The target was the CRAL-TRIO domain of rat neurofibromin. Its site was a largely hydrophobic pocket, lined by strands and flanked by helices and loops, with charged and polar side chains around the rim.

Target sequence: EKEEFKALKTLSIFYQAGTSKAGNPIFYYVARRFKTGQINGDLLIYHVLLTLKPYYAKPYEIVVDLTHTGPSNRFKTDFLSKWFVVFPGFAYDNVSAVYIYNCNSWVREYTKYHERLLTGLKGSKRLIFIDCPGKLAEHIEHEQQKLPAATLALEEDLK

Starting design, a 93-residue minibinder: MRALFVLVLMLFADSEDDAIEFFLEPVKNNQLSKAEIRIVVNSFAGLDEDAEDDEEDFEEAVDFLRSEDDSRGGRRRRKRVFKRYLRRLRRRR

Here is the predicted structure of the unmutated complex.
């Protein structure tokens, strides 16, 4: 239990690093590091809540890094519901921006649902779609960005 | 806002059916405002936030989704009615 939680934290699925141009703390969710069926979802949610707790009184921003992700990184229905049921009001109310980084890696499986959803998400303008550190710099200064090394390596390949 | 959280979670769903089952629960429980429900519905349908809609159809759908009970039959009817509503929205494009 305690050892399992320590092991989960070392995976760096979710971490705080840097400050946005708006002055808000930035959190990273690195989707490829979550493996459905291998990672204890309750412990991940607990870790995320503990990480957010010191910031609950202020706006914060999230970078969702979808680099190198696929079906093994998706959430089963019961886990989707757990996130929503367990999350306290501050987690919903204080999210001021969400950046979806490198979504093409995520949606290349091309189901009609994901294609349609992506269109709607971009049309809603509620999420900010980013494909490189330079575009992210419009919101988060380069020196404040803490994207993982593997994510940055992919960016080199695409340029 | 809670709609933003719902949108992010929908991105991680395996299928439309899974995402719908997830979404209809907070709708039934009055945990999302009508404005939030509209945002999520438009995303399901692949529509932008400016999409033309029939406000009467939307209000009727929301009222139905909020009025059904928690029985197995009620959950099935909500899913069926919502999927039918989505198909109508998609055809209007």
């Amino acid at each position: 239990e305690k050892e399992e939680f320590k092991a989960l934290k070392t995976l760096s699925i979710f971490y705080q690093a840097g400050t946005s141009k708006a002055g808000n703390p930035i959190f990273y969710y690195v989707a490829r590091r979550f493996k459905t069926g291998q990672i204890n979802g309750d412990l991940l949610i607990y870790h995320v809540l503990l990480t957010l707790k010191p910031y609950y009184a202020k706006p914060y921003e999230i970078v969702v890094d979808l680099t190198h992700t696929g079906p093994s990184n998706r959430f089963k229905t019961d886990f989707l519901s757990k996130w929503f049921v367990v999350f306290p009001g501050f987690a919903y109310d204080n999210v001021s921006a969400v950046y979806i980084y490198n979504c093409n890696s995520w949606v290349r499986e091309y189901t009609k649902y994901h294609e349609r959803l992506l269109t709607g998400l971009k049309g809603s303008k509620r999420l900010i779609f980013i494909d490189c550190p330079g575009k992210l710099a419009e919101h988060i200064e380069h020196e404040q960005q803490k994207l993982p090394a593997a994510t940055l390596a992919l960016e080199e390949d695409l340029k | 806002m809670r709609a933003l959280f719902v949108l992010v979670l929908m991105l991680f769903a395996d299928s439309e059916d899974d995402a719908i089952e997830f979404f209809l629960e907070p709708v039934k429980n009055n945990q999302l405002s009508k404005a939030e429900i509209r945002i999520v519905v438009n995303s399901f349908a692949g529509l932008d936030e400016d999409a033309e809609d029939d406000e009467e159809d939307f209000e009727e759908a929301v009222d139905f989704l909020r009025s059904e009970d928690d029985s197995r039959g009620g959950r099935r009817r909500r899913k069926r009615v919502f999927k039918r509503y989505l198909r109508r929205l998609r055809r209007r494009r």

The binder's first helix lay in the pocket, while its second and third helices met the edges. Every structure here was computed, and each edit's effect was inferred from a predicted interface rather than measured. Each mutant was built on the baseline, the best design up to that point.

## Mutant 1

Entry for methionine in place of Phe5 and serine in place of Val6; relative to the baseline, predicted binding deteriorated. Phe5 had nestled among target Trp83, Phe84, Phe87 and Tyr92, of which methionine kept only Tyr92. Serine merely grazed target Phe84, where valine had rested. Thinner packing on this aromatic patch was a likely cause, though the edits were not separated.

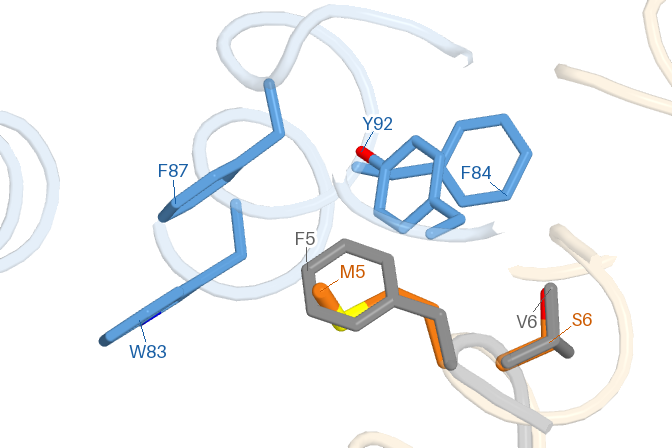
Methionine in place of Phe5 and serine in place of Val6 (old side chains gray, new orange), with target Trp83, Phe84, Phe87 and Tyr92 in blue. Each close-up shows one of several predicted models, with close polar atoms joined by dashes; the text counts only contacts that most of the models share.

## Mutant 2

With leucine in place of Phe12, the binder was predicted to bind more strongly. The ring had touched target Tyr29, Ala31, Val64, Leu66, Phe75 and Trp106. Leucine kept Tyr29 and Phe75, including the backbone hydrogen bond to the latter, while binder Leu11 gained target Leu66, Leu117 and Leu118. The smaller side chain may have let the helix settle more comfortably. This became the baseline.

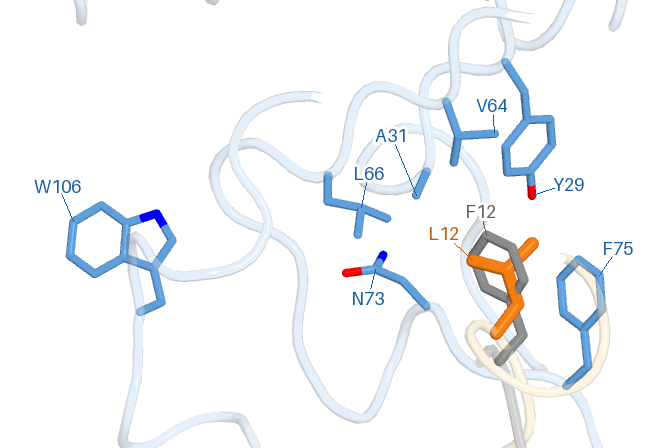
Leucine in place of Phe12, with target Tyr29, Leu66, Phe75 and Trp106.

## Mutant 3

Glutamine in place of Ile39 and aspartate in place of Arg90: essentially no change in predicted binding. Glutamine stayed against target Arg126 and added a hydrogen bond to it. Aspartate removed a positive charge from beside target Arg116 but found no lasting partner. Both edits looked chemically reasonable, yet the pair brought no benefit and was dropped.

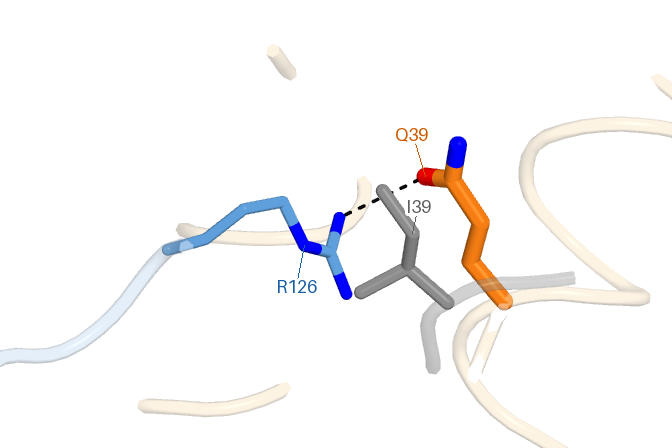
Glutamine in place of Ile39, with target Arg126.

## Mutant 4

In modelled binding, the mutant with alanine in place of Ser43 was about unchanged. Both residues only brushed the target from Arg116 to Leu121, and alanine lost a faint touch on target Ser124. The hydroxyl appeared to contribute little. The baseline stood.

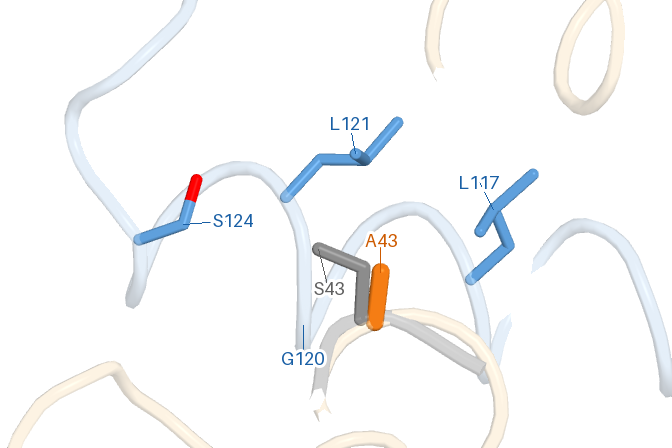
Alanine in place of Ser43, with target Leu117, Gly120, Leu121 and Ser124.

## Mutant 5

Entry for phenylalanine in place of Leu9, isoleucine in place of Phe22 and tyrosine in place of Arg90; computed binding fell below the baseline. Position 9 exchanged target Trp83 for Phe79, position 22 lost target Phe84, and the new tyrosine reached target Tyr110 and His114. The binder shifted, and its Met10 lost target Tyr113 and Leu117. Reshaping the hydrophobic face may have unseated it.

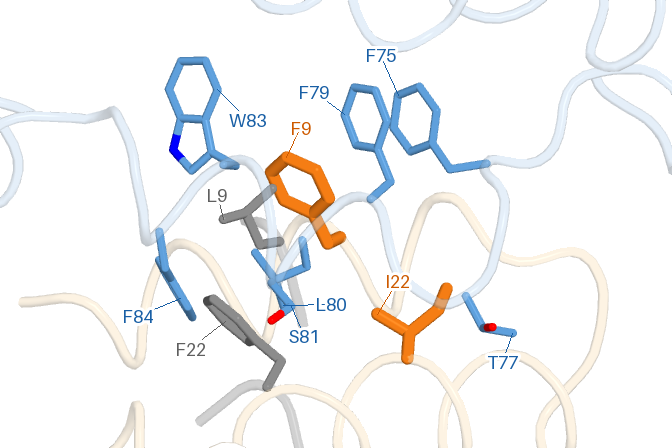
Phenylalanine in place of Leu9 and isoleucine in place of Phe22, with target Phe75, Phe79, Leu80, Trp83 and Phe84.

## Mutant 6

With methionine in place of Arg2, leucine in place of Asp17 and threonine in place of Leu47, the binder was predicted to bind less strongly. Methionine kept target Tyr92 and added Phe84, but gave up arginine's salt bridge to target Asp93. Binder Phe5 also lost target Trp83 and Phe84. Since positions 17 and 47 hardly met the target, position 2 was the likeliest, though unproven, cause.

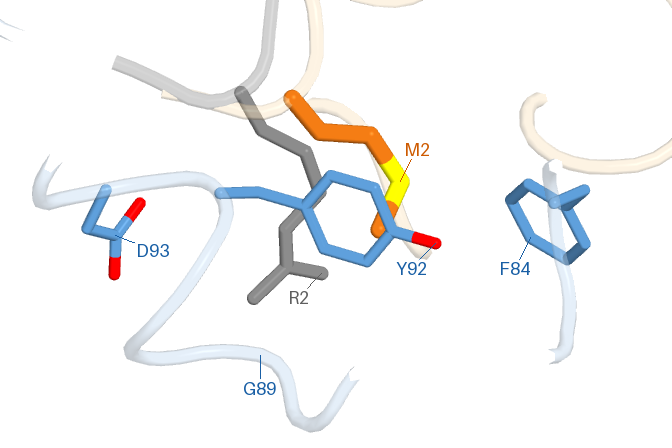
Methionine in place of Arg2, with target Phe84, Tyr92 and Asp93.

## Mutant 7

Tyrosine in place of Val8 and tryptophan in place of Ala19: a far worse predicted binder. Val8 had sat against target Val98 on a pocket strand, and Ala19 against target Tyr113. The mutant could not be placed reliably, so its contacts were unknown. Crowding by either large ring was plausible.

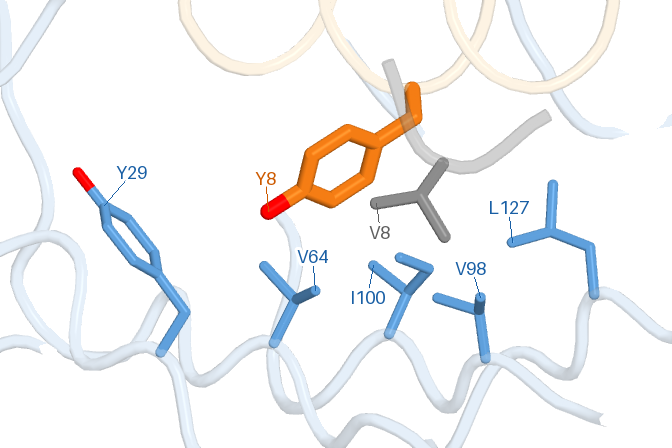
Tyrosine in place of Val8, with target Tyr29, Val64, Val98 and Ile100.

## Mutant 8

As for predicted binding, the mutant with valine in place of Leu11 and aspartate in place of Ala45 was about level with the baseline, which stood. Leucine had pressed against target Leu66, Ile100, Leu117, Leu118 and Leu121, whereas the shorter valine only skimmed that region. Position 45 remained barely within reach of target Arg116. The contacts did not explain why the lost packing cost so little.

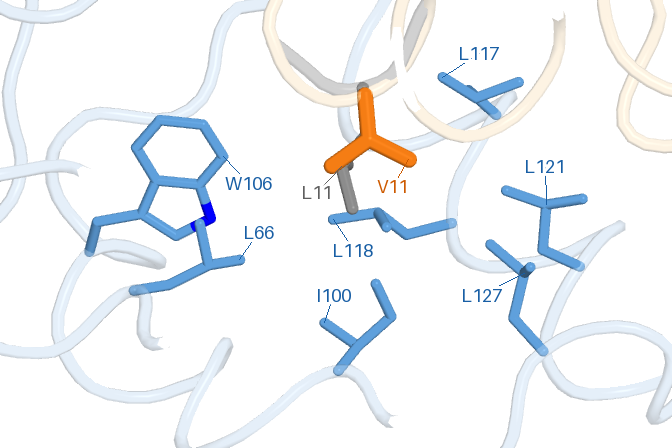
Valine in place of Leu11, with target Leu66, Ile100, Leu117, Leu118 and Leu121.

## Mutant 9

Entry for proline in place of Glu16 and alanine in place of Ser43; against the baseline, predicted binding slipped slightly. Proline kept target Tyr113 but lost the salt bridge to target Arg116, and binder Leu11 lost target Leu117, Leu118 and Leu121. The alanine had been neutral alone, which pointed to proline, perhaps through its missing charge or constrained backbone.

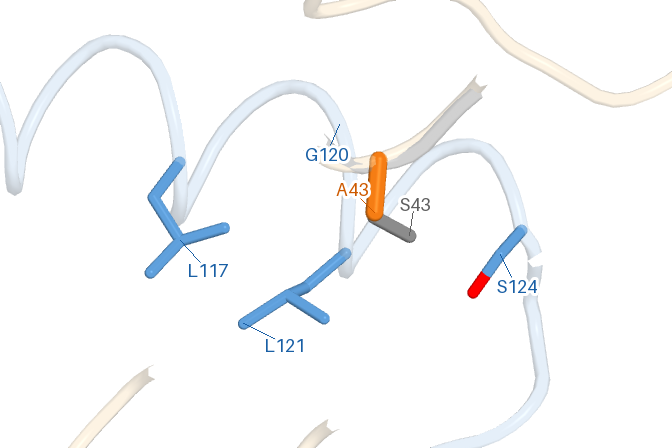
Alanine in place of Ser43, with target Leu117, Gly120, Leu121 and Ser124.

## Mutant 10

Given asparagine in place of Asp18, the binder was expected to bind slightly less strongly. Aspartate had touched target Lys76 and hydrogen-bonded to both the backbone and side chain of target Thr77. Asparagine kept the side-chain bond but lost the backbone bond and the lysine contact. Binder Glu21 also lost its bond to Thr77, suggesting that the amide fitted this polar network less well.

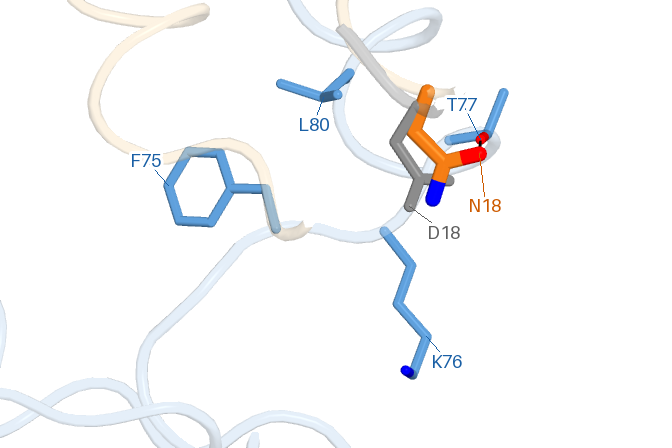
Asparagine in place of Asp18, with target Lys76 and Thr77.

## Mutant 11

Arginine in place of Ser15 and tyrosines in place of Asp18 and Asn42: no clear change in computed binding. Tyr18 lay against target Lys76 and Thr77 without aspartate's hydrogen bonds, while positions 15 and 42 stayed peripheral. An acid at position 18 was thus dispensable in this combination, possibly because ring packing compensated. None was carried forward.

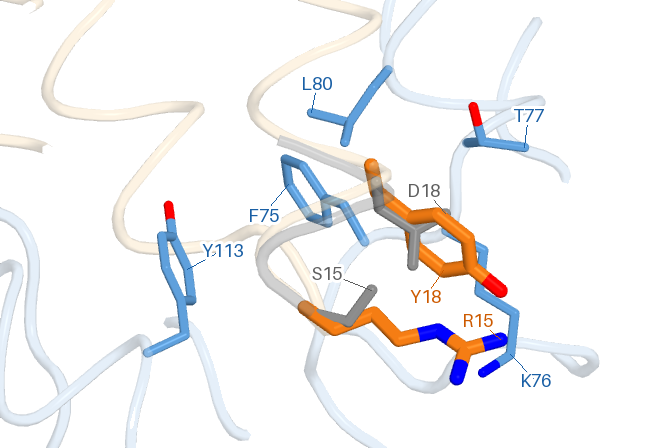
Tyrosine in place of Asp18 and arginine in place of Ser15, with target Lys76, Thr77 and Tyr113.

## Mutant 12

In predicted binding, the mutant with valine in place of Phe22 and histidine in place of Ser43 was severely impaired. Phe22 had covered target Leu80 and Phe84, but valine scarcely reached Leu80. Histidine bonded to the backbone of target Gly120 and met Gly123 and Ser124, and the binder moved in the site. Removing bulk on one flank while adding it on the other may have displaced it.

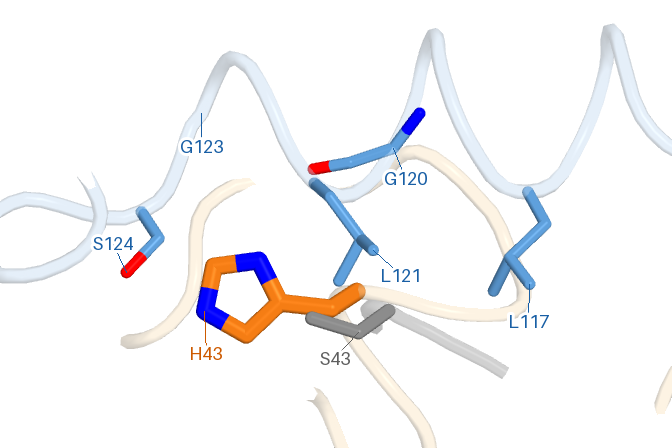
Histidine in place of Ser43, with target Gly120, Gly123 and Ser124.

## Mutant 13

Entry for leucine in place of Ala13 and glutamate in place of Asp14; relative to the baseline, modelled binding weakened. Leucine added contact with target Phe75. Glutamate kept the salt bridge to target Lys76 but lost the backbone hydrogen bond with Phe75, and binder Phe5 and Val6 came away from target Phe84. Longer side chains seemed to suit this loop poorly, even with charge preserved.

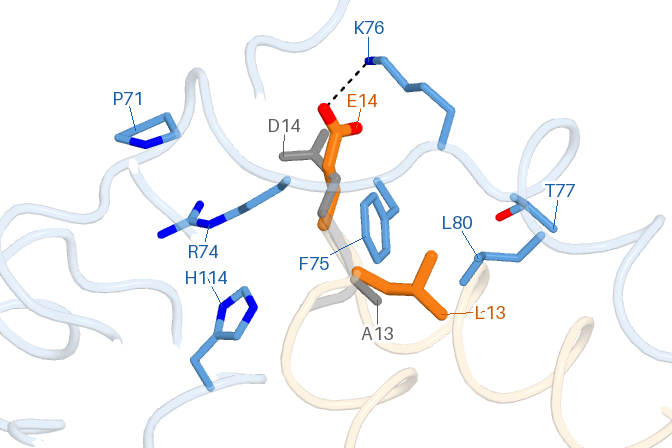
Leucine in place of Ala13 and glutamate in place of Asp14, with target Arg74, Phe75, Lys76 and Leu80.

## Mutant 14

With tyrosine in place of Val8 and leucine in place of Ala13, the binder was predicted to bind far less strongly. The old residues had touched target Val98 and Leu80, respectively, but no trustworthy arrangement emerged for the new ones. Mutant 7 shared both the tyrosine and this failure, whereas mutant 13 had docked with the leucine. This implicated an oversized Tyr8, although it was never tested alone.

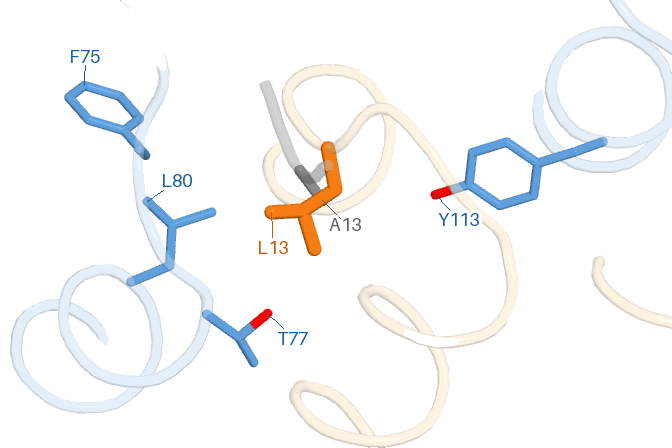
Leucine in place of Ala13, with target Phe75, Thr77, Leu80 and Tyr113.

## Mutant 15

Tyrosine in place of Glu16, aspartate in place of Ile39 and valine in place of Ser43: a worse predicted binder. Tyrosine gained target Leu117 but lost the salt bridge to Arg116. Aspartate paired with target Arg126, and valine settled on target Gly120 and Leu121. Meanwhile, binder Met10 lost target Tyr113 and Leu117, and binder Phe5 lost target Phe84. Gains at the rim may have come at the first helix's expense.

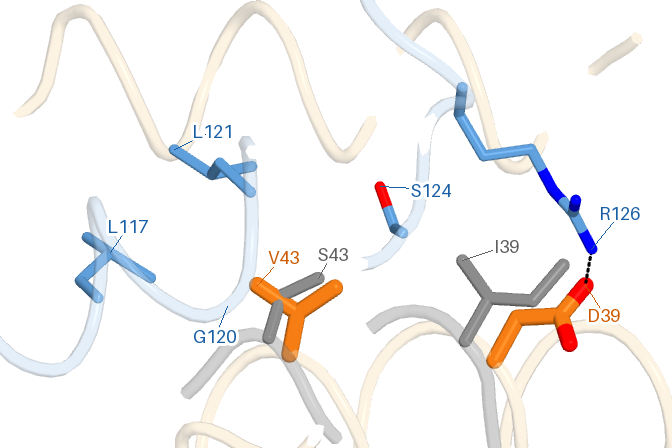
Valine in place of Ser43 and aspartate in place of Ile39, with target Gly120, Leu121 and Arg126.

## Mutant 16

In computed binding, the mutant with alanine in place of Val6, glutamine in place of Pro26 and proline in place of Asp48 was slightly improved. Alanine and glutamine both held on to target Phe84, and glutamine added a hydrogen bond to target Ser81. Pro48 only grazed target Gly120. Binder Arg2 gained hydrogen bonds to target Tyr92 and the Phe84 backbone. Adding polar bonds while retaining this packing may have helped. All three edits entered the baseline.

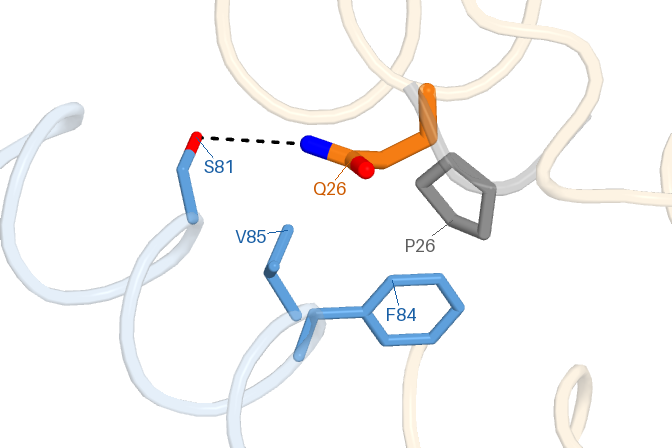
Glutamine in place of Pro26, with target Ser81, Phe84 and Val85.

## Mutant 17

Entry for arginine in place of Ala35 and proline in place of Glu49; predicted binding edged above the baseline. Position 35 had no stable target contact before or after. Glutamate had hovered near target Gly120 and Ser124, whereas proline rested on target Gly123 and may have stiffened the binder's loop. Both edits were carried forward, their separate shares unknown.

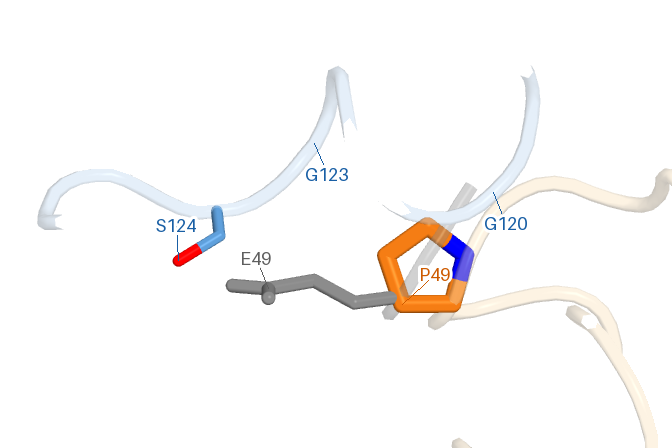
Proline in place of Glu49, with target Gly120, Gly123 and Ser124.

## Mutant 18

With threonine in place of Glu21, aspartate in place of Ala45 and asparagine in place of Pro49, the binder was expected to bind much less strongly. Threonine still touched target Thr77 but lacked glutamate's hydrogen bond, and asparagine let go of target Gly123. Binder Met10 lost its backbone bond to target Tyr113. Asp45 remained marginal and had been tolerated in mutant 8, so suspicion fell on the other two edits.

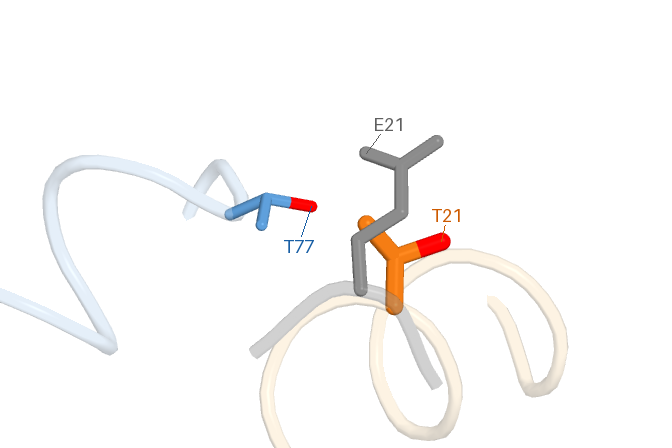
Threonine in place of Glu21, with target Thr77.

## Mutant 19

Phenylalanine in place of Leu12: a worse binder in the prediction. The restored ring kept target Phe75 and again reached target Tyr29, Ala31, Val64 and Leu66, but binder Met1, Leu4 and Met10 lost contacts with target Asp93, Arg126 and Leu117, respectively. As mutant 2 had suggested, the ring's broader contact apparently came with a poorer overall fit. Leucine stayed.

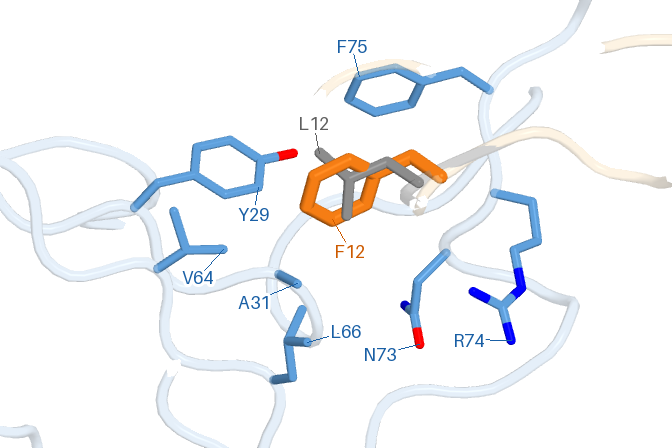
Phenylalanine in place of Leu12, with target Tyr29, Ala31, Val64, Leu66 and Phe75.

## The resulting design

The best design was mutant 17, carrying Ala6, Leu12, Gln26, Arg35, Pro48 and Pro49. Its interface was modelled with confidence, and its predicted binding was far better than that of the start.

Final sequence: MRALFALVLMLLADSEDDAIEFFLEQVKNNQLSKREIRIVVNSFAGLPPDAEDDEEDFEEAVDFLRSEDDSRGGRRRRKRVFKRYLRRLRRRR

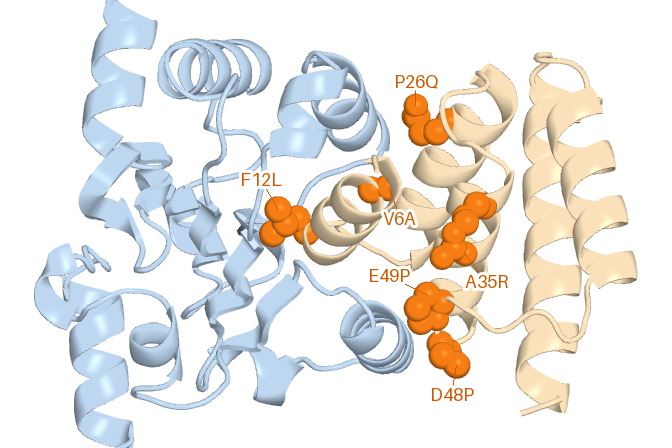
The whole final complex, with the target pale blue, the binder pale orange and side chains that differ from the start as orange spheres.

The predictions favored a hydrophobic first helix with carefully sized side chains. The firmest evidence was for leucine over phenylalanine at binder position 12, beside target Phe75, an exchange tested alone in both directions. Combined edits suggested a compact residue at position 8, and supported keeping binder Phe5, Leu9 and Phe22 against the patch around target Leu80, Trp83 and Phe84. Alanine sufficed at position 6, and valine was tolerated at 11.

At the rim, they favored designs with Arg2 near target Tyr92, short Ala13 and Asp14 along the target's Arg74 to Lys76 loop, and Glu16 by target Tyr113. The best design also offered hydrogen-bonding side chains at 18 and 21 for target Thr77, glutamine at 26 for target Ser81, and proline at 49 against target Gly123, though most of these were never tested singly. The predictions argued most against tyrosine at 8 and the combinations that put valine at 22 with histidine at 43, or replaced Glu21 and Pro49 together. Extra local contacts were generally not favored when the first helix lost its fit.